# Designing a minibinder against a dinitrogenase iron-molybdenum cofactor biosynthesis domain

The site on this dinitrogenase iron-molybdenum cofactor biosynthesis domain-containing protein is built almost entirely from loops. Rich in glycine and proline, they present main chain alongside scattered hydrophobic and charged side chains. The problem for a helical binder, here 85 residues long, is to cover the greasy patches without stranding polar groups that would otherwise bond to water.

All structures and binding effects described here were computed, and none was measured in a laboratory.

Target sequence: MKVAVTSMGNSLDSQVSFVFGRCPYFIIADMENGDIKGDSSVENPAINERGGAGIKAAQFIANQEVEVLISGAVGPNAFDILKQVGIKAYMPKPGTVEENLKLLNDGQLEEIATPATGGPGAGGRGMGRGGMGRR

Starting binder: SPEEELEEELWERFKGAPLNRVLKAHYQAISDLDFTLAGIILRVLRRMHRQDPGNEDMKAHVKTAGKVLVYHRRRDEERRRREGQ

A model of the two together, with the target as the first chain:
């Protein structure tokens, strides 16, 4: 089973990232029978996008042929991309990448079944947040 | 104030919601570089924890939510400073 994890660093002992579109790294791990058989890291190509970071990150992940994503919040457009390619996403717990891979294997992570809404301006008719941006 | 009004609106929306729904909103606001909204949602998360103070899982998530906001705000400030030169 090939799993991608959003990460603050480039190794299994790095902290997971709770931000999907702008996480610094993805860790790609091969899981078999509850064991981590191999891993690699990739810098997130979307990290410096001015807009659409989530979409670009989702397209990148879709091209990695992973079956599962451990990731923080995923917006509606990014979620649709992941769903179209059959990637299941799970919310991480505070801790390392390796700890979260073990939690996934043990069935202890909650599946992200719906996209993040982001509050009043998120995902609407494309208008963004009119009066809310005063500070 | 508009921020206080939004905070109360978000409180009413989130006060019975699963923790992961509120966390998703917080982290999505950070991903959108909306640090004002993320700050308001963080206050909602802290209020949720104050009403459930024995919840160690929530305590850990709220602490992490604060650290992630600080990290990404600083990174964005550094990026804008470099691009402004």
């Amino acid at each position: 089973m090939k799993v991608a994890v959003t990460s603050m660093g480039n190794s299994l002992d790095s902290q997971v990232s709770f931000v999907f579109g702008r996480c610094p790294y993805f860790i790609i791990a091969d899981m078999e029978n509850g064991d981590i058989k191999g891993d690699s890291s990739v810098e997130n190509p979307a990290i410096n996008e001015r807009g659409g970071a989530g979409i670009k990150a989702a397209q990148f992940i879709a091209n990695q042929e992973v079956e599962v994503l451990i990731s923080g919040a995923v917006g509606p457009n990014a979620f649709d991309i992941l769903k179209q390619v059959g990637i299941k996403a799970y919310m991480p717990k505070p801790g390392t990448v390796e700890e979260n891979l073990k939690l996934l294997n043990d069935g202890q992570l909650e599946e992200i079944a719906t996209p993040a809404t982001g509050g009043p301006g998120a995902g609407g008719r494309g208008m963004g947040r009119g009066g809310m941006g005063r500070r | 104030s508009p921020e206080e009004e939004l905070e109360e609106e978000l409180w009413e929306r989130f006060k019975g919601a699963p923790l992961n729904r509120v966390l998703k909103a917080h982290y999505q606001a950070i991903s959108d570089l909306d640090f004002t909204l993320a700050g308001i949602i963080l206050r909602v998360l802290r209020r949720m924890h104050r009403q459930d103070p024995g919840n160690e899982d929530m305590k850990a998530h709220v602490k992490t939510a604060g650290k992630v906001l600080v990290y990404h705000r600083r990174r964005d400030e550094e990026r804008r400073r470099r691009e402004g030169q």

The starting design met the target mainly through helices 2 and 4. Each variant was made from, and compared with, the best design so far, called the reference.

## 1. D34N

Binder Asp34, in the loop after helix 2, had no steady contact with the target. Predicted binding was essentially unchanged by D34N, and the starting design remained the reference. The asparagine only grazed target Gly121. The pose shifted, bringing binder Leu6 onto target Met127 and taking binder Tyr27 off target Val19. The charge at position 34 seemed to matter little.

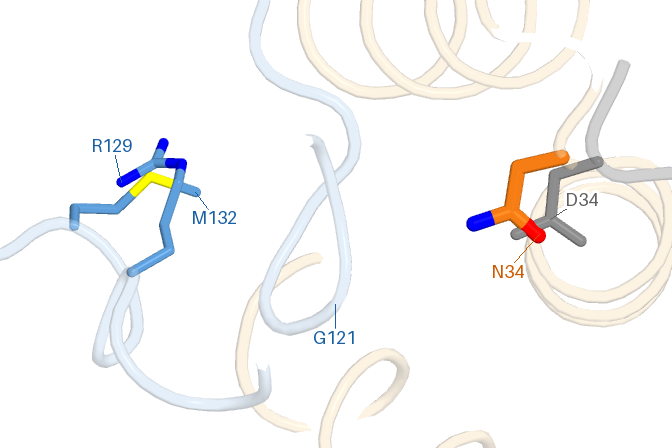
D34N near target Gly121, Arg129 and Met132, with the old side chain gray, the new one orange and target residues blue. Only one of the repeated predictions is pictured each time, with dashes for its possible hydrogen bonds; the text follows the consensus of the predictions, so the two can differ.

## 2. Y71L

Binder Tyr71, on helix 4, rested against target Met8. The Y71L variant underperformed in silico and was dropped. It gave no reliable pose from which to read contacts. Methionine packs well against aromatic rings, and the shorter, branched leucine may have been unable to supply that surface.

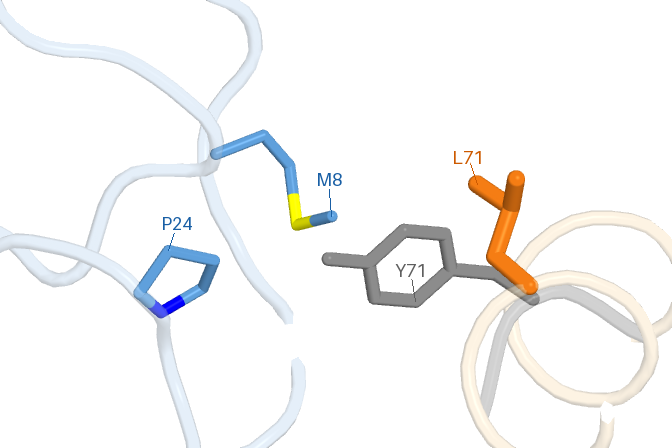
Y71L beside target Met8 and Pro24.

## 3. L6F + L23M + A60D

Binder Leu6 on helix 1 had no steady partner, while Leu23 on helix 2 and Ala60 on helix 4 brushed target Met91 and Pro94, respectively. Predicted binding was reduced, so the reference stood. The variant could not be placed with confidence. A carboxylate beside the nonpolar proline may have been costly, but none of the mutations was tested alone.

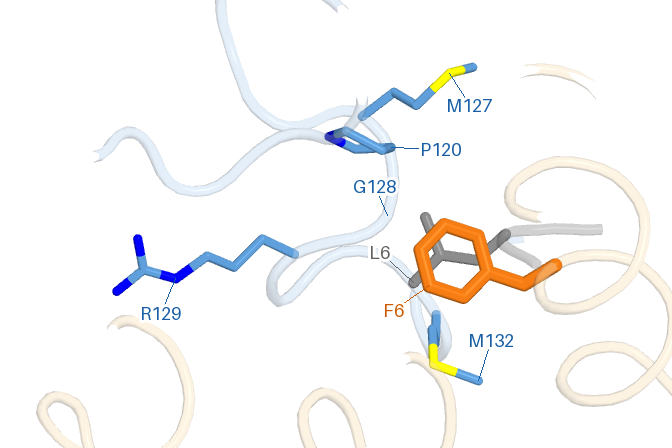
L6F with target Pro120, Met127, Gly128, Arg129 and Met132.

## 4. E3I + Y27F + Y71H

Binder Glu3 on helix 1 made no lasting contact. Tyr27 on helix 2 lay against target Phe18, Val19 and Met91, and Tyr71 against target Met8. This combination underperformed in silico and was set aside. Its pose was uncertain. Y27F removed only a hydroxyl, whereas Y71H substituted a smaller, more polar ring. A need for tyrosine's broad ring at 71 would also fit variant 2, though the other mutations could have contributed.

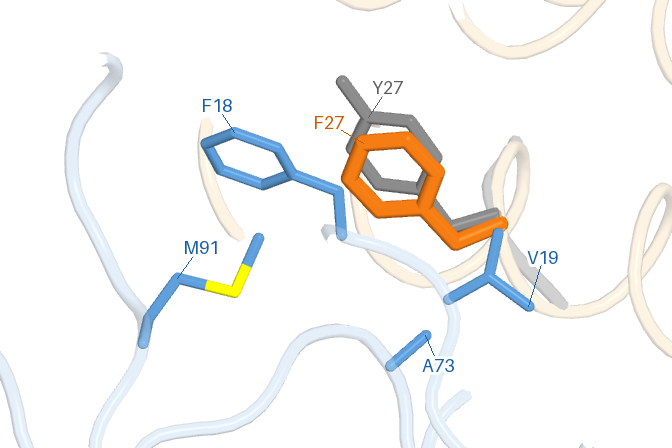
Y27F, laid onto the earlier design's pose, among target Phe18, Val19, Ala73 and Met91.

## 5. N20H + L23V + L33Q

On binder helix 2, Asn20 hydrogen-bonded to target Glu110 and Leu23 lightly touched target Met91. In the following loop, binder Leu33 leaned on target Arg22. The mutations together reduced predicted binding and were not kept. No dependable pose emerged. Valine is shorter than leucine and less suited to a helix, glutamine is less hydrophobic, and histidine alters hydrogen-bond geometry, so any of them might have been responsible.

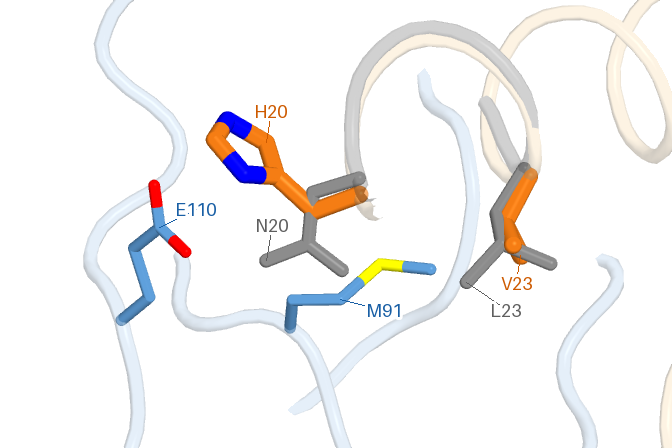
N20H + L23V, laid onto the earlier design's pose, near target Met91 and Glu110.

## 6. R13W + D57W + A60W

Binder Arg13 on helix 1 skimmed target Pro120, and Asp57 and Ala60 on helix 4 skimmed target Lys93 and Pro94. With tryptophan at all three positions, the design underperformed in silico and was discarded. The modelling did not settle on a trustworthy complex. Such large rings may have crowded the rim of the interface, although no single one could be blamed.

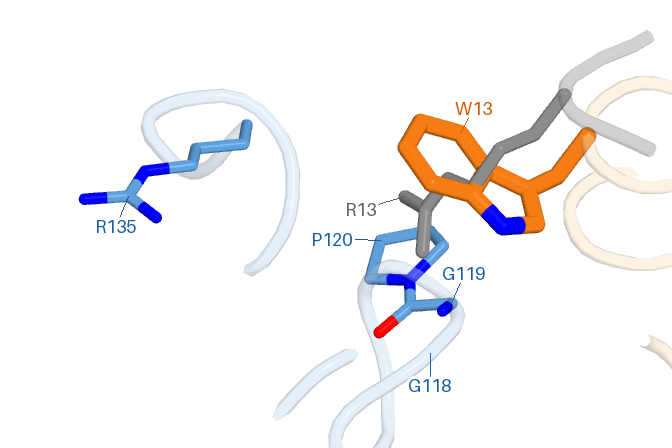
R13W beside target Gly118, Gly119, Pro120 and Arg135.

## 7. S31E

Binder Ser31, at the end of helix 2, hydrogen-bonded to target Arg22 through its own backbone. S31E improved predicted binding by a large margin, and the variant became the reference.

The glutamate kept that backbone bond, packed against target Gly21, and formed hydrogen bonds to the main chain of target Phe20, Gly21 and Gly54. Elsewhere, binder Glu9 came to rest on target Pro120. The likely explanation is that the longer side chain delivered a carboxylate to a cluster of backbone NH groups beyond serine's reach. Glycine leaves the main chain accessible, and inward-pointing amides make a natural seat for an anion. Because the mutation was made alone, the gain can be assigned to it.

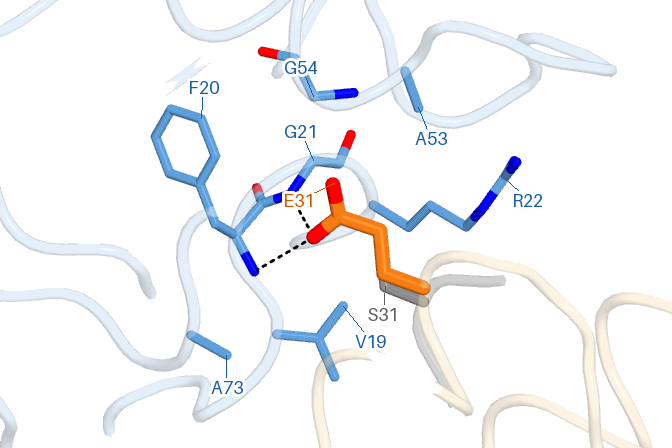
S31E among target Val19, Phe20, Gly21, Arg22, Ala53, Gly54 and Ala73.

## 8. I30L + L37I + R79N

Binder Ile30 on helix 2 sat against target Val19, Leu37 on helix 3 had no steady contact, and Arg79 on helix 4 just reached target Asn48. Against the new reference, predicted binding was reduced, and the variant was dropped.

Leu30 still met Val19, Ile37 remained unengaged, and Asn79 hydrogen-bonded to Asn48. The pose shifted, with binder Tyr71 gaining target Pro24 while binder Leu6 and Glu9 left target Pro120. Altered side-chain branching may have disturbed the packing, but the contacts did not single out a cause.

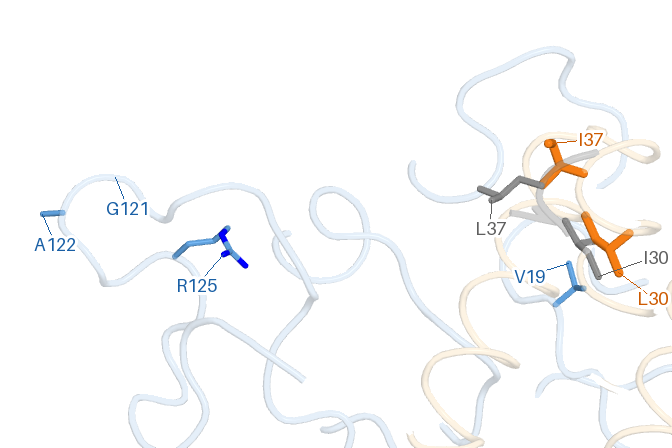
L37I + I30L with target Val19, Gly121, Ala122 and Arg125.

## 9. R13E

In the reference, binder Arg13 lay against target Pro120. Reversing its charge left predicted binding about the same, and R13E was not adopted. Glutamate also packed on the proline, though binder Glu9 lost its hold there. The contact at 13 probably used the aliphatic stem that both side chains share.

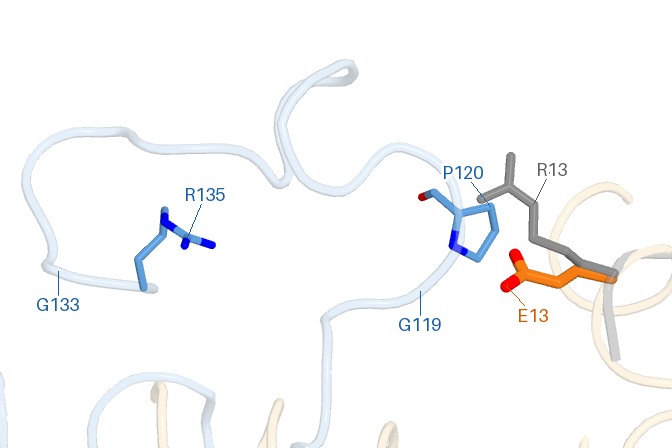
R13E near target Gly119, Pro120, Gly133 and Arg135.

## 10. E5G

Binder Glu5, early in helix 1, formed a salt bridge with target Arg129. E5G performed on a par with the reference in silico and did not replace it. The bridge disappeared, as did the contact between binder Glu9 and target Pro120. An ion pair with the target's glycine-rich, presumably mobile tail seemed to be worth little.

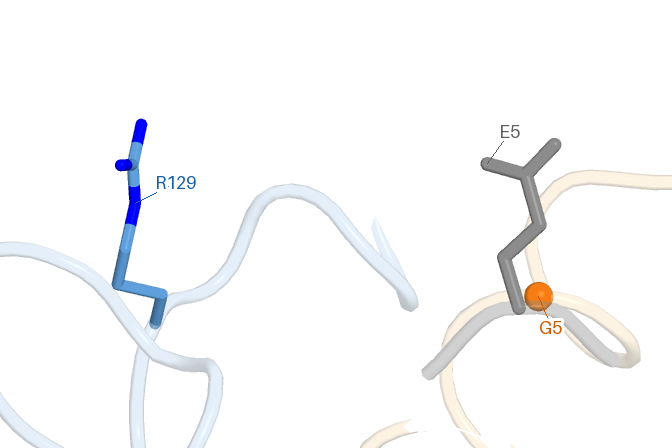
E5G beside target Arg129.

## 11. Y27M + E31D + R79N

Binder Tyr27 covered target Phe18, Val19 and Met91, Glu31 bonded to the main chain of target Phe20, Gly21 and Gly54, and Arg79 grazed target Asn48. The variant underperformed in silico and was rejected.

Met27 retained only Phe18. Asp31 packed on Val19 and Gly21 and bonded to the backbone of Gly21 and Arg22, but no longer to Phe20 or Gly54. Asn79 brushed target Asn48 and Arg50. Binder Tyr71 gained target Pro24, while binder His61 and Glu9 lost target Phe18 and Pro120, respectively. Aspartate, a methylene shorter than glutamate, probably could not span the backbone cluster, although the lost aromatic ring or R79N could also explain the decline.

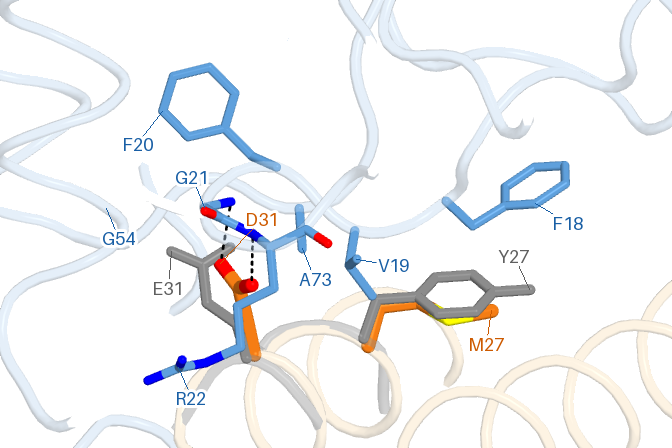
E31D + Y27M with target Phe18, Val19, Phe20, Gly21, Arg22, Gly54 and Ala73.

## 12. Y27R + E31N + R75K

Binder Tyr27 and Glu31 again started on the hydrophobic patch and the backbone cluster. Arg75, on helix 4, packed against target Ile47 and hydrogen-bonded to target Asn48. Predicted binding was sharply reduced, and the reference was retained. No credible pose was obtained. Arginine would put a charge on a nonpolar surface, and asparagine has neither glutamate's length nor its charge. Both are plausible causes, but their effects could not be separated from that of R75K.

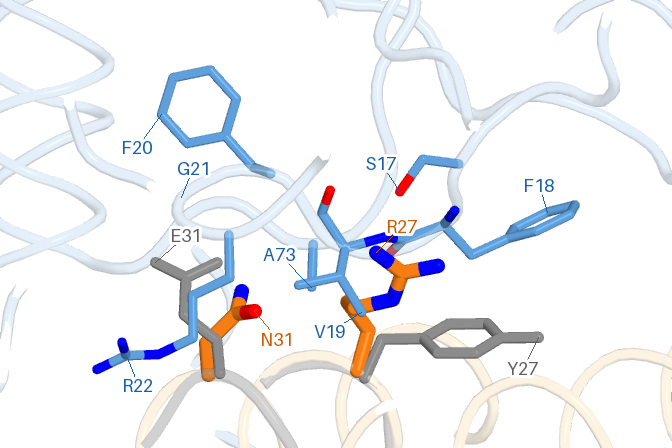
E31N + Y27R, laid onto the earlier design's pose, near target Ser17, Phe18, Val19, Phe20, Gly21, Arg22 and Ala73.

## 13. E5L + R13Y + R75Y

Binder Glu5 paired with target Arg129, Arg13 lay on target Pro120, and Arg75 engaged target Ile47 and Asn48. In silico the variant roughly matched the reference, which stayed in place.

Leu5 had no steady partner, Tyr13 touched Pro120 and Met127, and Tyr75 preserved both of arginine's interactions. As the pose moved, binder Leu10 and Tyr71 gained target Met127 and Pro24. Binder Leu6 and Glu9 left Pro120, and binder Asn20 lost its bond to target Glu110. Gains and losses may have cancelled, and position 75 apparently did not require a positive charge.

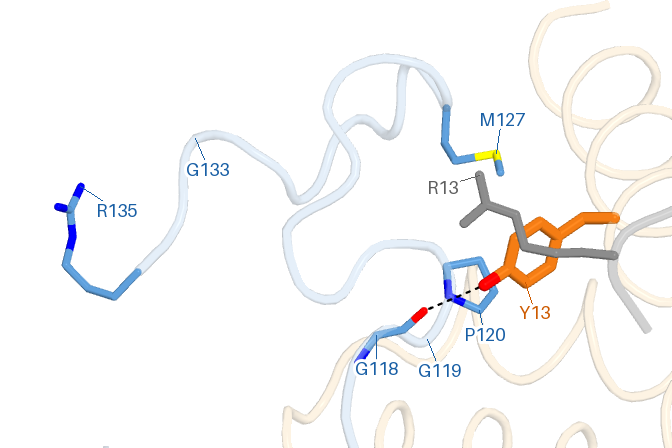
R13Y with target Gly118, Gly119, Pro120, Met127, Gly133 and Arg135.

## 14. E5D

E5D shortened binder Glu5, the salt-bridge partner of target Arg129, while keeping its charge. Predicted binding hardly moved, and the mutation was not carried forward. Aspartate made no steady contact, and binder Glu9 again left target Pro120. Together with the glycine and leucine variants, this suggested that both interactions were dispensable.

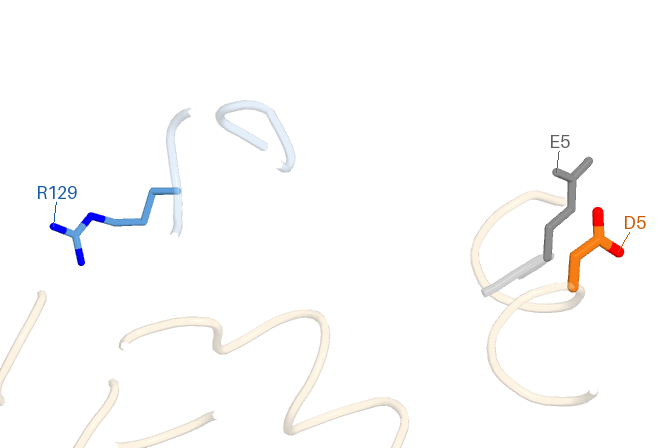
E5D beside target Arg129.

## 15. R13K + F14Y + K24Q

On binder helix 1, Arg13 rested on target Pro120 and Phe14 had no steady contact. On helix 2, Lys24 packed against target Met91 and Ala116. This variant far outperformed the reference in silico and replaced it, with Glu31 still in place.

Lys13 had no steady partner, Tyr14 barely reached target Thr117, and Gln24 lay against target Ala73 and Ala116. Binder Glu9 lost Pro120. A neutral amide may be easier to bury among nonpolar residues than lysine's charge. However, the modest contact changes did not explain so large a gain, and no variant isolated any of these mutations.

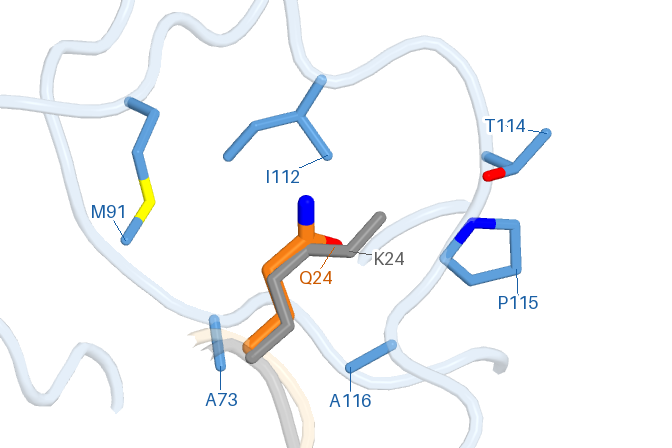
K24Q among target Ala73, Met91, Ile112, Thr114, Pro115 and Ala116.

## 16. E56K + D57E + E83N

Along binder helix 4, Glu56 had no steady contact, Asp57 grazed target Lys93, and Glu83 formed a salt bridge with target Arg50. Predicted binding was effectively unchanged, so the reference was kept. Glu57 formed a salt bridge with Lys93, while Lys56 and Asn83 had no partners. One ion pair had been traded for another, so the effects were either offsetting or small.

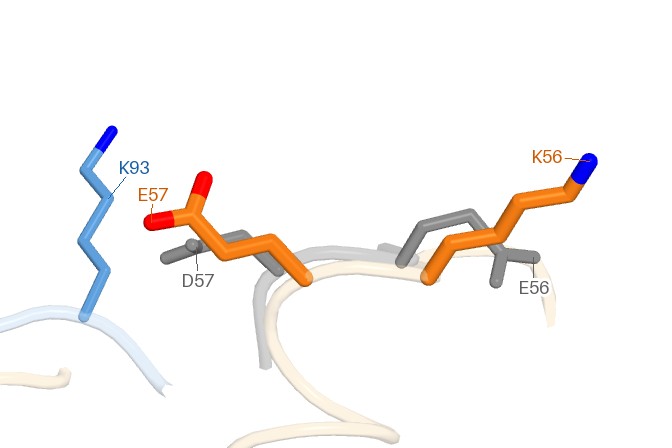
D57E + E56K near target Lys93.

## 17. H49Q

Binder His49, on helix 3, made no steady contact with the target. H49Q left predicted binding much as it was and was not retained. Glutamine found no partner either, as expected for a position away from the interface.

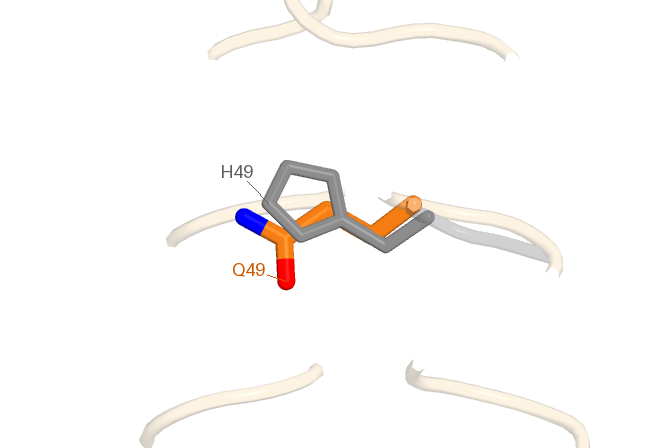
H49Q, with no target residue close enough to be drawn.

## 18. D57E

Binder Asp57, in marginal contact with target Lys93, was this time mutated alone. D57E was about level with the reference in silico and did not displace it. The longer side chain made the salt bridge to Lys93 even with Glu83 retained. Water probably competes well for charges at this edge, leaving little net benefit.

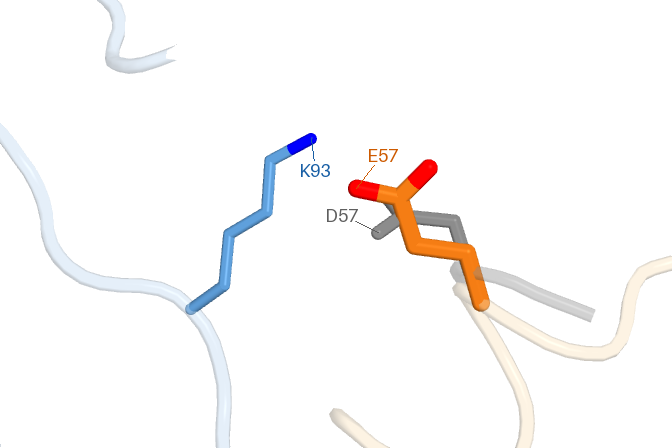
D57E beside target Lys93.

## The resulting design

The best design was variant 15, carrying R13K + F14Y + K24Q + S31E. It far outperformed the starting design in silico, and its interface was predicted with confidence.

Final binder: SPEEELEEELWEKYKGAPLNRVLQAHYQAIEDLDFTLAGIILRVLRRMHRQDPGNEDMKAHVKTAGKVLVYHRRRDEERRRREGQ

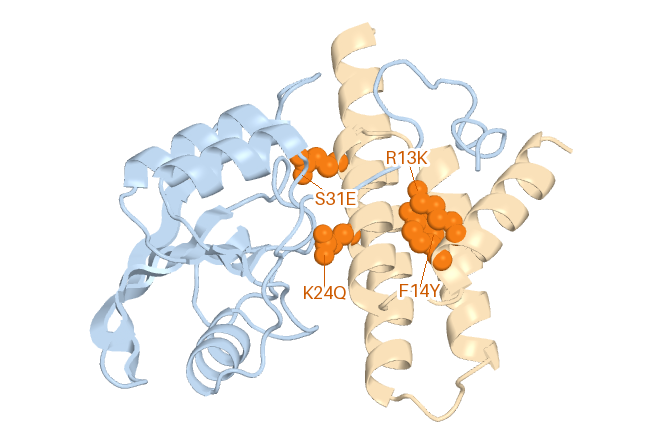
The whole final complex, with the target pale blue, the binder pale orange and the side chains that differ from the start as orange spheres.

## What this target wants from a binder

The predictions most clearly favored glutamate at binder position 31, long enough to offer a carboxylate to the main chain of target Phe20, Gly21 and Gly54. They also favored neutral Gln24 against target Ala73 and Ala116, though only as tested with Lys13 and Tyr14.

The rest of the modelled interface was largely aromatic and hydrophobic. On binder helix 2, Tyr27 covered target Phe18 and Met91, Leu23 met Met91, and Ile30 met Val19, while Asn20 and Gln28 bonded to target Glu110 and the Gly75 backbone. Binder Leu33 lay on target Arg22. On helix 4, His61 and Thr64 contacted target Phe18, His72 contacted Val19 and Arg22, and Tyr71 covered Met8. Binder position 75 accepted arginine or tyrosine against target Ile47. Most of these residues were never varied alone.

The predictions argued against leucine at 71 and, on the weaker evidence of combined mutations, against replacing Tyr27, shortening Glu31 or crowding the rim with tryptophans. Peripheral salt bridges could be made or broken with little computed effect. What the predictions favored was a well-placed carboxylate on the target's exposed backbone, with the surrounding nonpolar packing left intact.